A surface that mixes carboxylates with exposed aromatic and aliphatic side chains poses a double problem: a binder has to cover the greasy patches without burying charges that lack partners. The target here, a bacterial cytoplasmic protein, offered such a surface to an antibody Fv.

Target sequence: MSQHWFEVKSNEGIVEVMLGWDTPLQWYHMCIDFSIHSSEDPLYTNLAEPDPYSVTLEYLQSVLERFEITDIEIKPGTTGLYEELLKDKQLNR

Starting Fv: VH: EVQLVQSGAEVKKPGASVKVSCKASGYTYTFNLLHWVRQAPGQGLEWIGYIAFGRDITTYARKFQGRVTMTADTSTSTVYMELSSLRSEDTAVYYCARLYFGLRRIKLYWGQGTLVTVSS VL: DVQVTQSPSSLSASVGDRVTITCRSSQSYDPNNYNYSLSWYLHKPGKAPQLLIYEVSNRASGVPDRFSGSGSGTDFTLTISSLQPEDFATYYCQQFDDYIVTFGQGTKVEIK

Co-folded model of the target and the binder:
Amino acid sequence: MSQHWFEVKSNEGIVEVMLGWDTPLQWYHMCIDFSIHSSEDPLYTNLAEPDPYSVTLEYLQSVLERFEITDIEIKPGTTGLYEELLKDKQLNR
Amino acid sequence: EVQLVQSGAEVKKPGASVKVSCKASGYTYTFNLLHWVRQAPGQGLEWIGYIAFGRDITTYARKFQGRVTMTADTSTSTVYMELSSLRSEDTAVYYCARLYFGLRRIKLYWGQGTLVTVSS
Amino acid sequence: DVQVTQSPSSLSASVGDRVTITCRSSQSYDPNNYNYSLSWYLHKPGKAPQLLIYEVSNRASGVPDRFSGSGSGTDFTLTISSLQPEDFATYYCQQFDDYIVTFGQGTKVEIK
């Protein structure tokens, strides 16, 4: 399973973001959480989505935008992250 | 905080089936992955498997393959575990457990347990 | 299949003693692996298992400071620095790997 890690600014403060391809569950995974955490639940996890299998890279970009995270871009032809995530799925890694 | 509330104790005869329920309550946040674990009297904790909601993705421990079925009803936030062809050694307390899968924070949070007794 | 082995299977100790329980996994732990974890649980008859330690060494909320975890690779340790009467229980190490959960056989701690 692939893992791309970031520490970035958000509208909740400094957060960690991890995203990639979840090989056991066969969907993209993303988690947003505090580095110094006082809550039992993460700020965001794809496991909380009503249908995690239907989640697209474009939807995950919209989640980043909801948290006002601008230092990560899941868009074609920008940082290369979009293309790496597509490759992760294609290679099942 | 999520609370997991399981169905009540069951008494079954050998060869029967049992279906245990686990309902998530107390918040609006939906978890899409639950584990089942059991403990027979005098025995250790034993993992049975998990169900991931949405597509009802299931993985069962090899010992239970062919006898266990896990299902979910998303409208009621309830997961079910059905064990068939019961034997006396299936007498155990059965737990559901929700997965917390945060960054470097993988934890299980447990329901209260359901006693299943299999006796002649 | 992953195997997780605890030692000892049981022990007797007095209040105030330092207790050490070990856990060995057939699979090596990588602390940078998001989908792998080793945890310790306390279990008493009639109660749900209680999380003590997650991610090898992190104490769960509300768990007393006398509990600590350590380890790397395949070898892990739970330490109770000063055993209390309420610590009479069975302790389990638990491995998580790609959503597969494996428990050790358990260690029963008895108070003399």

Structures and outcomes alike were computed rather than measured, with each edit judged from the predicted interface. Binder residues are marked HC (heavy chain) or LC (light chain) and numbered sequentially along each chain; unmarked residues belong to the target. Each candidate was built on the best design so far, the incumbent, and compared with it.

The first candidate had threonine in place of HC Tyr29, arginine in place of HC Phe31 and asparagine in place of LC Ser61, and ranked about level with the start. The tyrosine had rested against Asp41, Thr45 and Ala48; the threonine instead made a main-chain hydrogen bond with Ala48, perhaps an even trade. Neither of the other new residues engaged the target.

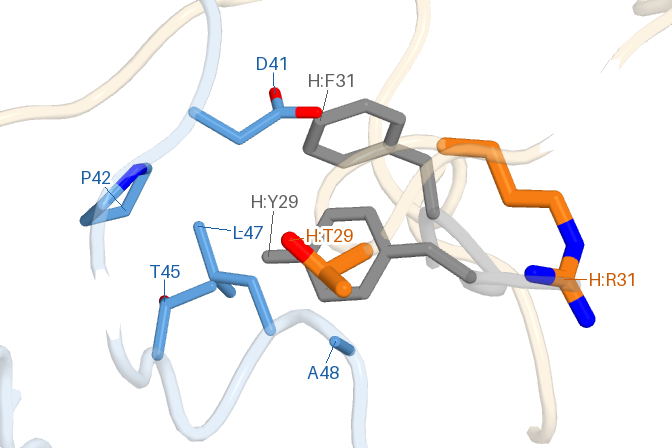
Threonine in place of HC Tyr29 and arginine in place of HC Phe31, with old side chains gray, new ones orange, and target residues including Asp41, Thr45 and Ala48 blue. Only one of the repeated predictions is pictured each time, with dashes for its possible hydrogen bonds; some don't hold up in repeat predictions, and the text doesn't count them.

With phenylalanine in place of HC Lys107 and lysine in place of LC Tyr99, predicted binding was far weaker. The tyrosine had hydrogen-bonded to Asp22 and covered Pro24 and Leu25, whereas HC Lys107 had no stable partner. Losing the ring was the likelier cause, but this candidate could not be placed reliably on the target.

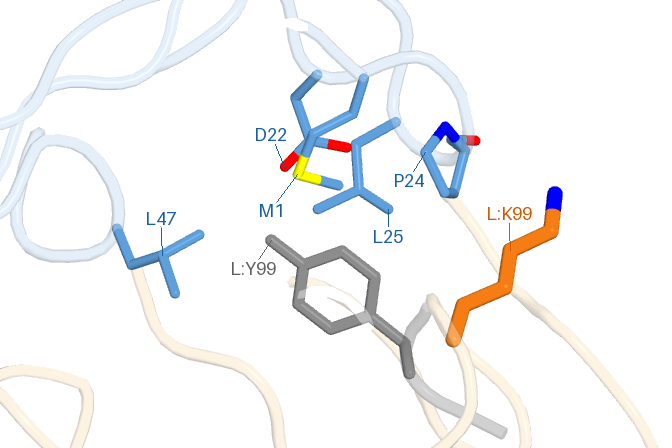
Lysine in place of LC Tyr99, laid onto the earlier pose beside Asp22, Pro24 and Leu25.

Asparagine in place of HC Leu103 left the ranking essentially unchanged. This CDR-H3 leucine had lain across Trp5, Glu16, Met18, Cys31 and Asp33 on the target's strands. The similarly sized asparagine gave up Met18 but hydrogen-bonded to the Glu16 backbone and, through its own backbone, to His37, which may have compensated.

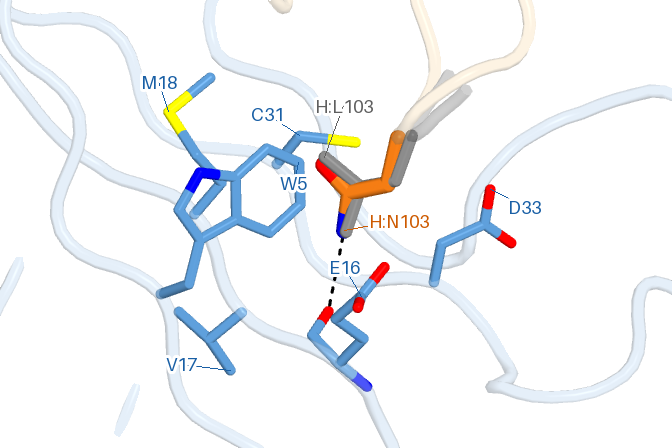
Asparagine in place of HC Leu103, among Trp5, Glu16, Met18, Cys31 and Asp33.

Arginine in place of HC Lys107 came out neither ahead nor behind. It kept the charge and only grazed Glu40, apparently too little to matter.

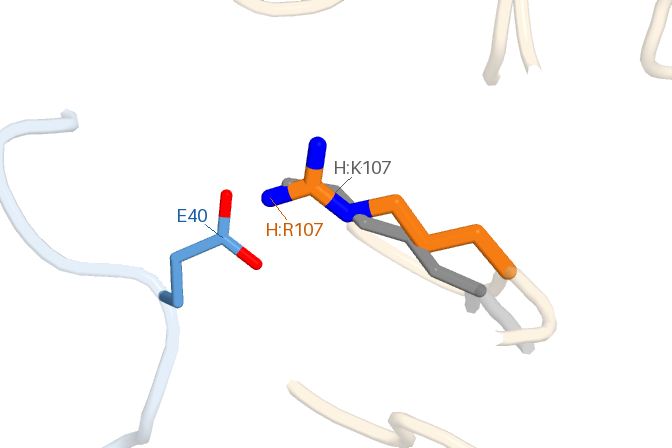
Arginine in place of HC Lys107, near Glu40.

A candidate combining tyrosine in place of HC Asn32, aspartate in place of LC Asn33 and proline in place of LC Tyr34 ranked worse. The HC edit removed hydrogen bonds to the backbone of Leu47 and Glu49. In CDR-L1, hydrogen bonding to Gln3 disappeared, and proline, which lacks both an amide hydrogen and an aromatic ring, still touched Gln3 and Trp5 but no longer reached Met18 or His29. Any of these losses could have contributed.

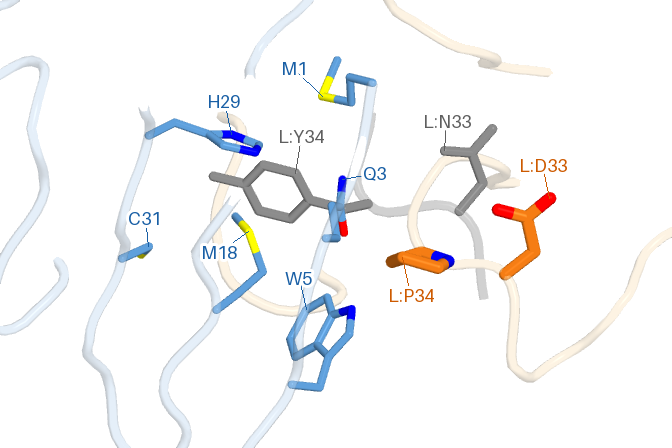
Proline in place of LC Tyr34 and aspartate in place of LC Asn33, with Gln3, Trp5, Met18 and His29.

Tyrosine in place of HC Asn32 returned alongside lysine in place of HC Arg105 and arginine in place of HC Lys107, and the calculation was indifferent. The new lysine preserved the salt bridge to Asp33 and exchanged a hydrogen bond to the Phe34 backbone for one to that of Glu40. The tyrosine again found no partner, suggesting that the previous penalty arose mainly in the light chain.

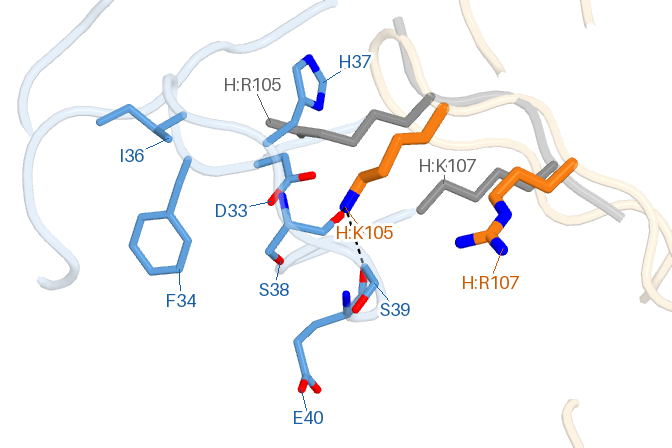
Lysine in place of HC Arg105 and arginine in place of HC Lys107, with Asp33, His37, Ser39 and Glu40.

Carrying just tyrosine in place of HC Asn32 and arginine in place of HC Lys107, the next candidate roughly tied with the incumbent. Here the arginine formed a salt bridge with Glu40, possibly offsetting the asparagine's lost hydrogen bonds.

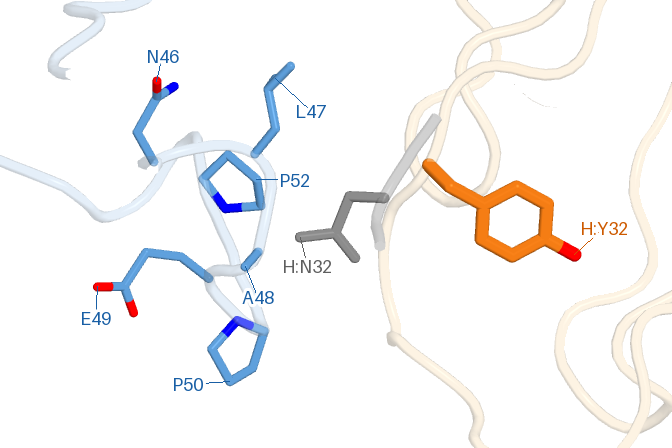
Tyrosine in place of HC Asn32, near Leu47, Ala48 and Glu49.

Lysine in place of HC Phe31, together with tyrosine in place of HC Arg104, was computed to be unfavorable. The phenylalanine had only brushed Leu47, but the arginine had paired with Glu16. Tyrosine kept contact with Trp5 and offered Glu16 a neutral hydrogen bond, plausibly a poor substitute for a countercharge, although the edits were not separated.

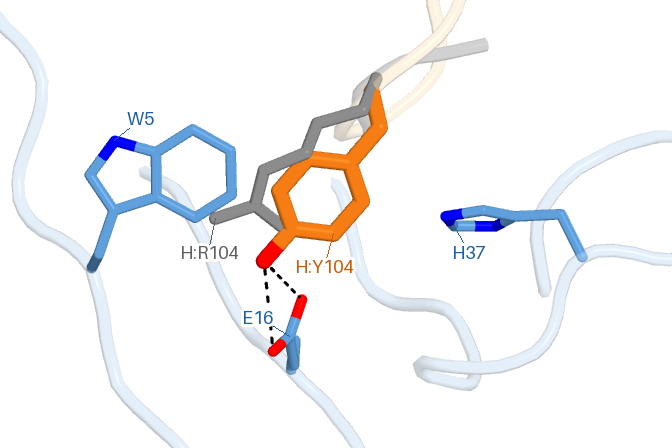
Tyrosine in place of HC Arg104, with Trp5, Glu16 and His37.

Serine in place of HC Arg105, with arginine in place of LC Ser61, came out ahead, and this candidate replaced the start as incumbent. The contacts did not readily explain why. Serine surrendered the Asp33 salt bridge and the contacts with Phe34 and His37, while the new arginine merely skimmed Glu40. Positive charge near that acidic loop may have helped, as may new packing of HC Leu33 on Leu25 and HC Ile57 on Tyr53.

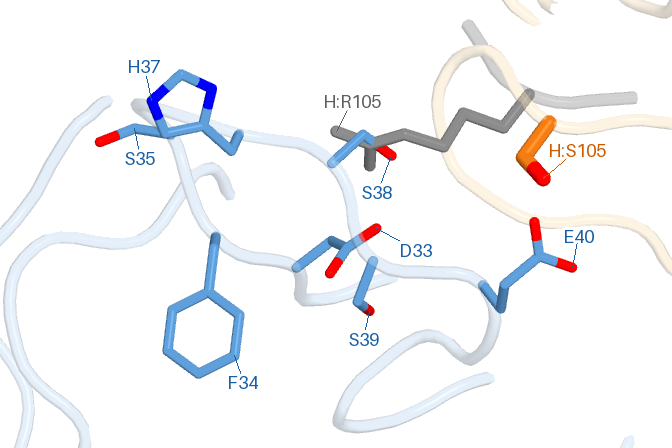
Serine in place of HC Arg105, near Asp33, Phe34 and His37.

Proline in place of HC Tyr100 was strongly disfavored by the calculation. The tyrosine had lain along Glu40, Asp41 and Pro42, hydrogen-bonding to that loop's backbone, and proline did neither. The pose shifted and HC Arg104 lost Trp5 and Glu16, so the damage probably reflected a disturbed CDR-H3 as well as the missing ring.

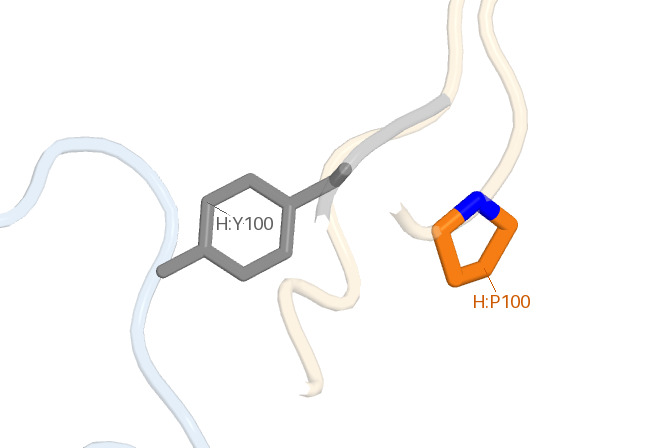
Proline in place of HC Tyr100, with the old binder laid onto the new pose and no target residue near enough to draw.

Tyrosine in place of LC Asn35 strengthened predicted binding and was carried forward. Asparagine had reached only Met1, whereas the larger ring also met Gln3, Met18 and Asp22. This lone edit apparently paid by filling space against the target's N-terminus and neighboring strands.

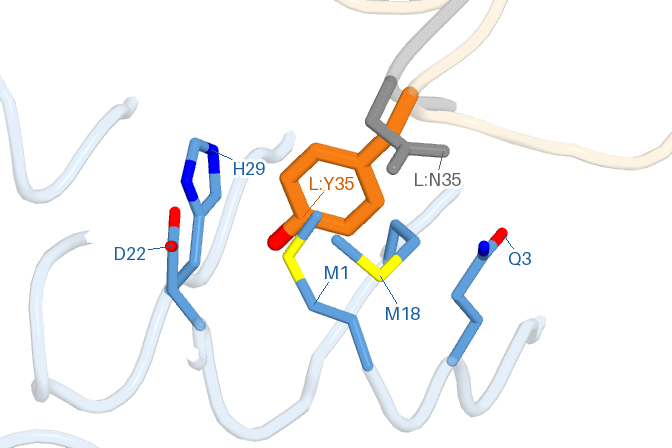
Tyrosine in place of LC Asn35, with Met1, Gln3, Met18 and Asp22.

Next came methionine in place of HC Phe101, lysine in place of HC Ser105 and tyrosine in place of LC Asn32; the candidate ranked better and became the incumbent. The tyrosine retained a main-chain hydrogen bond to Trp5 and added packing against it. The lysine hydrogen-bonded to Ser38 and the Ser39 backbone, where serine had been idle. Methionine lost His29 and most contact with Leu47, so the gain more plausibly came from the other edits, though none was isolated.

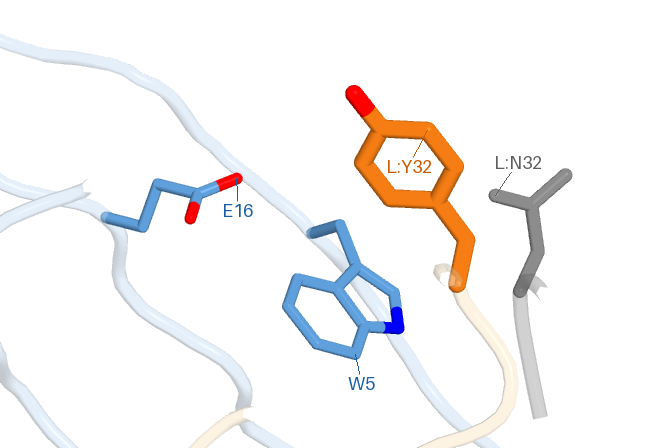
Tyrosine in place of LC Asn32, with Trp5 and Glu16.

Serine in place of HC Phe31, plus isoleucine in place of HC Leu103, fell behind in the prediction. In this incumbent the phenylalanine sat against Trp27 and Leu47, a hydrophobic patch that serine could not cover. Isoleucine picked up Val17 and Met18 but let go of Trp5, as did the ring of LC Tyr32. Poorer coverage of either tryptophan could have been responsible.

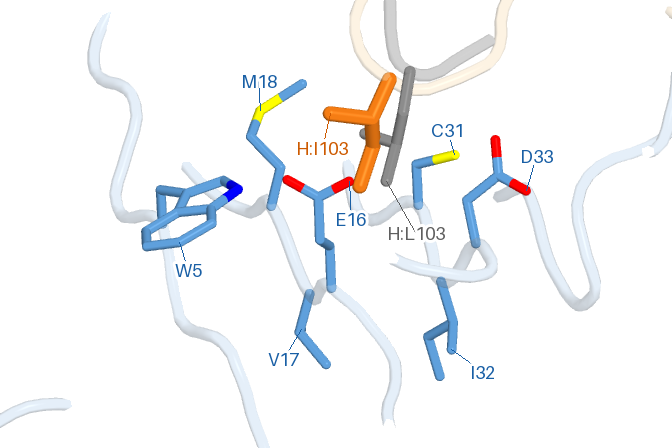
Isoleucine in place of HC Leu103, among Trp5, Glu16, Val17, Met18 and Cys31.

Lysine in place of LC Asp98 made no appreciable difference. Both side chains leaned on Met1 without forming a salt bridge, which probably explained the tolerance of a reversed charge.

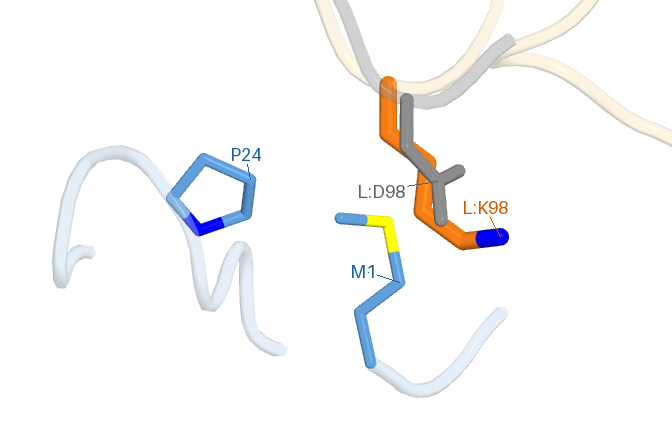
Lysine in place of LC Asp98, beside Met1 and Pro24.

A candidate with lysine in place of HC Arg104, valine in place of LC Tyr32 and lysine in place of LC Tyr35 ranked far worse. The Glu16 salt bridge vanished, and valine scarcely reached Trp5. LC Lys35 did pair with Asp22 and hydrogen-bond to His29, but it lost Gln3. The new ion pair evidently could not repay the combined losses.

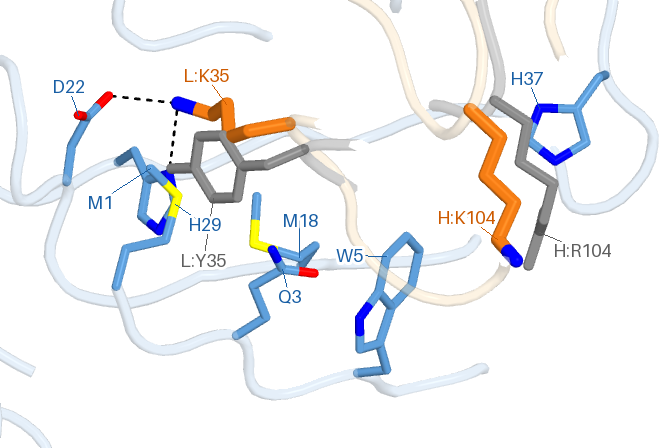
Lysine in place of both LC Tyr35 and HC Arg104, with Met1, Gln3, Trp5, Asp22 and His29.

The best design overall therefore carried HC Met101, HC Lys105, LC Tyr32, LC Tyr35 and LC Arg61. It ranked far better than the start, and its interface was predicted with confidence.

Final Fv: VH: EVQLVQSGAEVKKPGASVKVSCKASGYTYTFNLLHWVRQAPGQGLEWIGYIAFGRDITTYARKFQGRVTMTADTSTSTVYMELSSLRSEDTAVYYCARLYMGLRKIKLYWGQGTLVTVSS VL: DVQVTQSPSSLSASVGDRVTITCRSSQSYDPYNYYYSLSWYLHKPGKAPQLLIYEVSNRARGVPDRFSGSGSGTDFTLTISSLQPEDFATYYCQQFDDYIVTFGQGTKVEIK

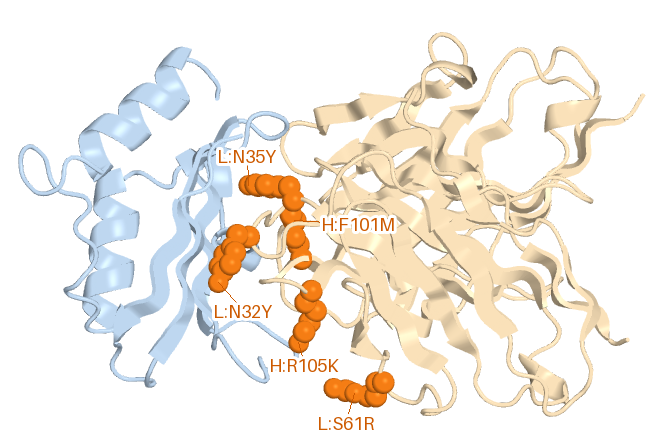
The final complex, with the target pale blue, the binder pale orange and side chains that differ from the start as orange spheres.

Above all, the predictions favored tyrosines, whose rings and hydrogen bonds suited this mixed surface. The cleanest evidence came from HC Tyr100 at the Glu40 loop and LC Tyr35 against Met1, Gln3 and Asp22. Combined edits also pointed to LC Tyr99 at Asp22, Pro24 and Leu25, LC Tyr34 at Met18 and His29, LC Tyr32 on Trp5, and, once it had settled against Trp27, HC Phe31.

Positive charge appeared useful at HC Arg104, opposite Glu16, and perhaps around Glu40, which ended up paired with both LC Arg61 and HC Lys107. The salt bridge to Asp33 was dispensable, HC position 103 accepted leucine or asparagine, and LC position 98 took either charge. The calculation disfavored candidates that put proline into the contact loops, left Glu16 without its arginine, or traded the light chain's well-seated tyrosines for small or charged residues, even with a target carboxylate close by.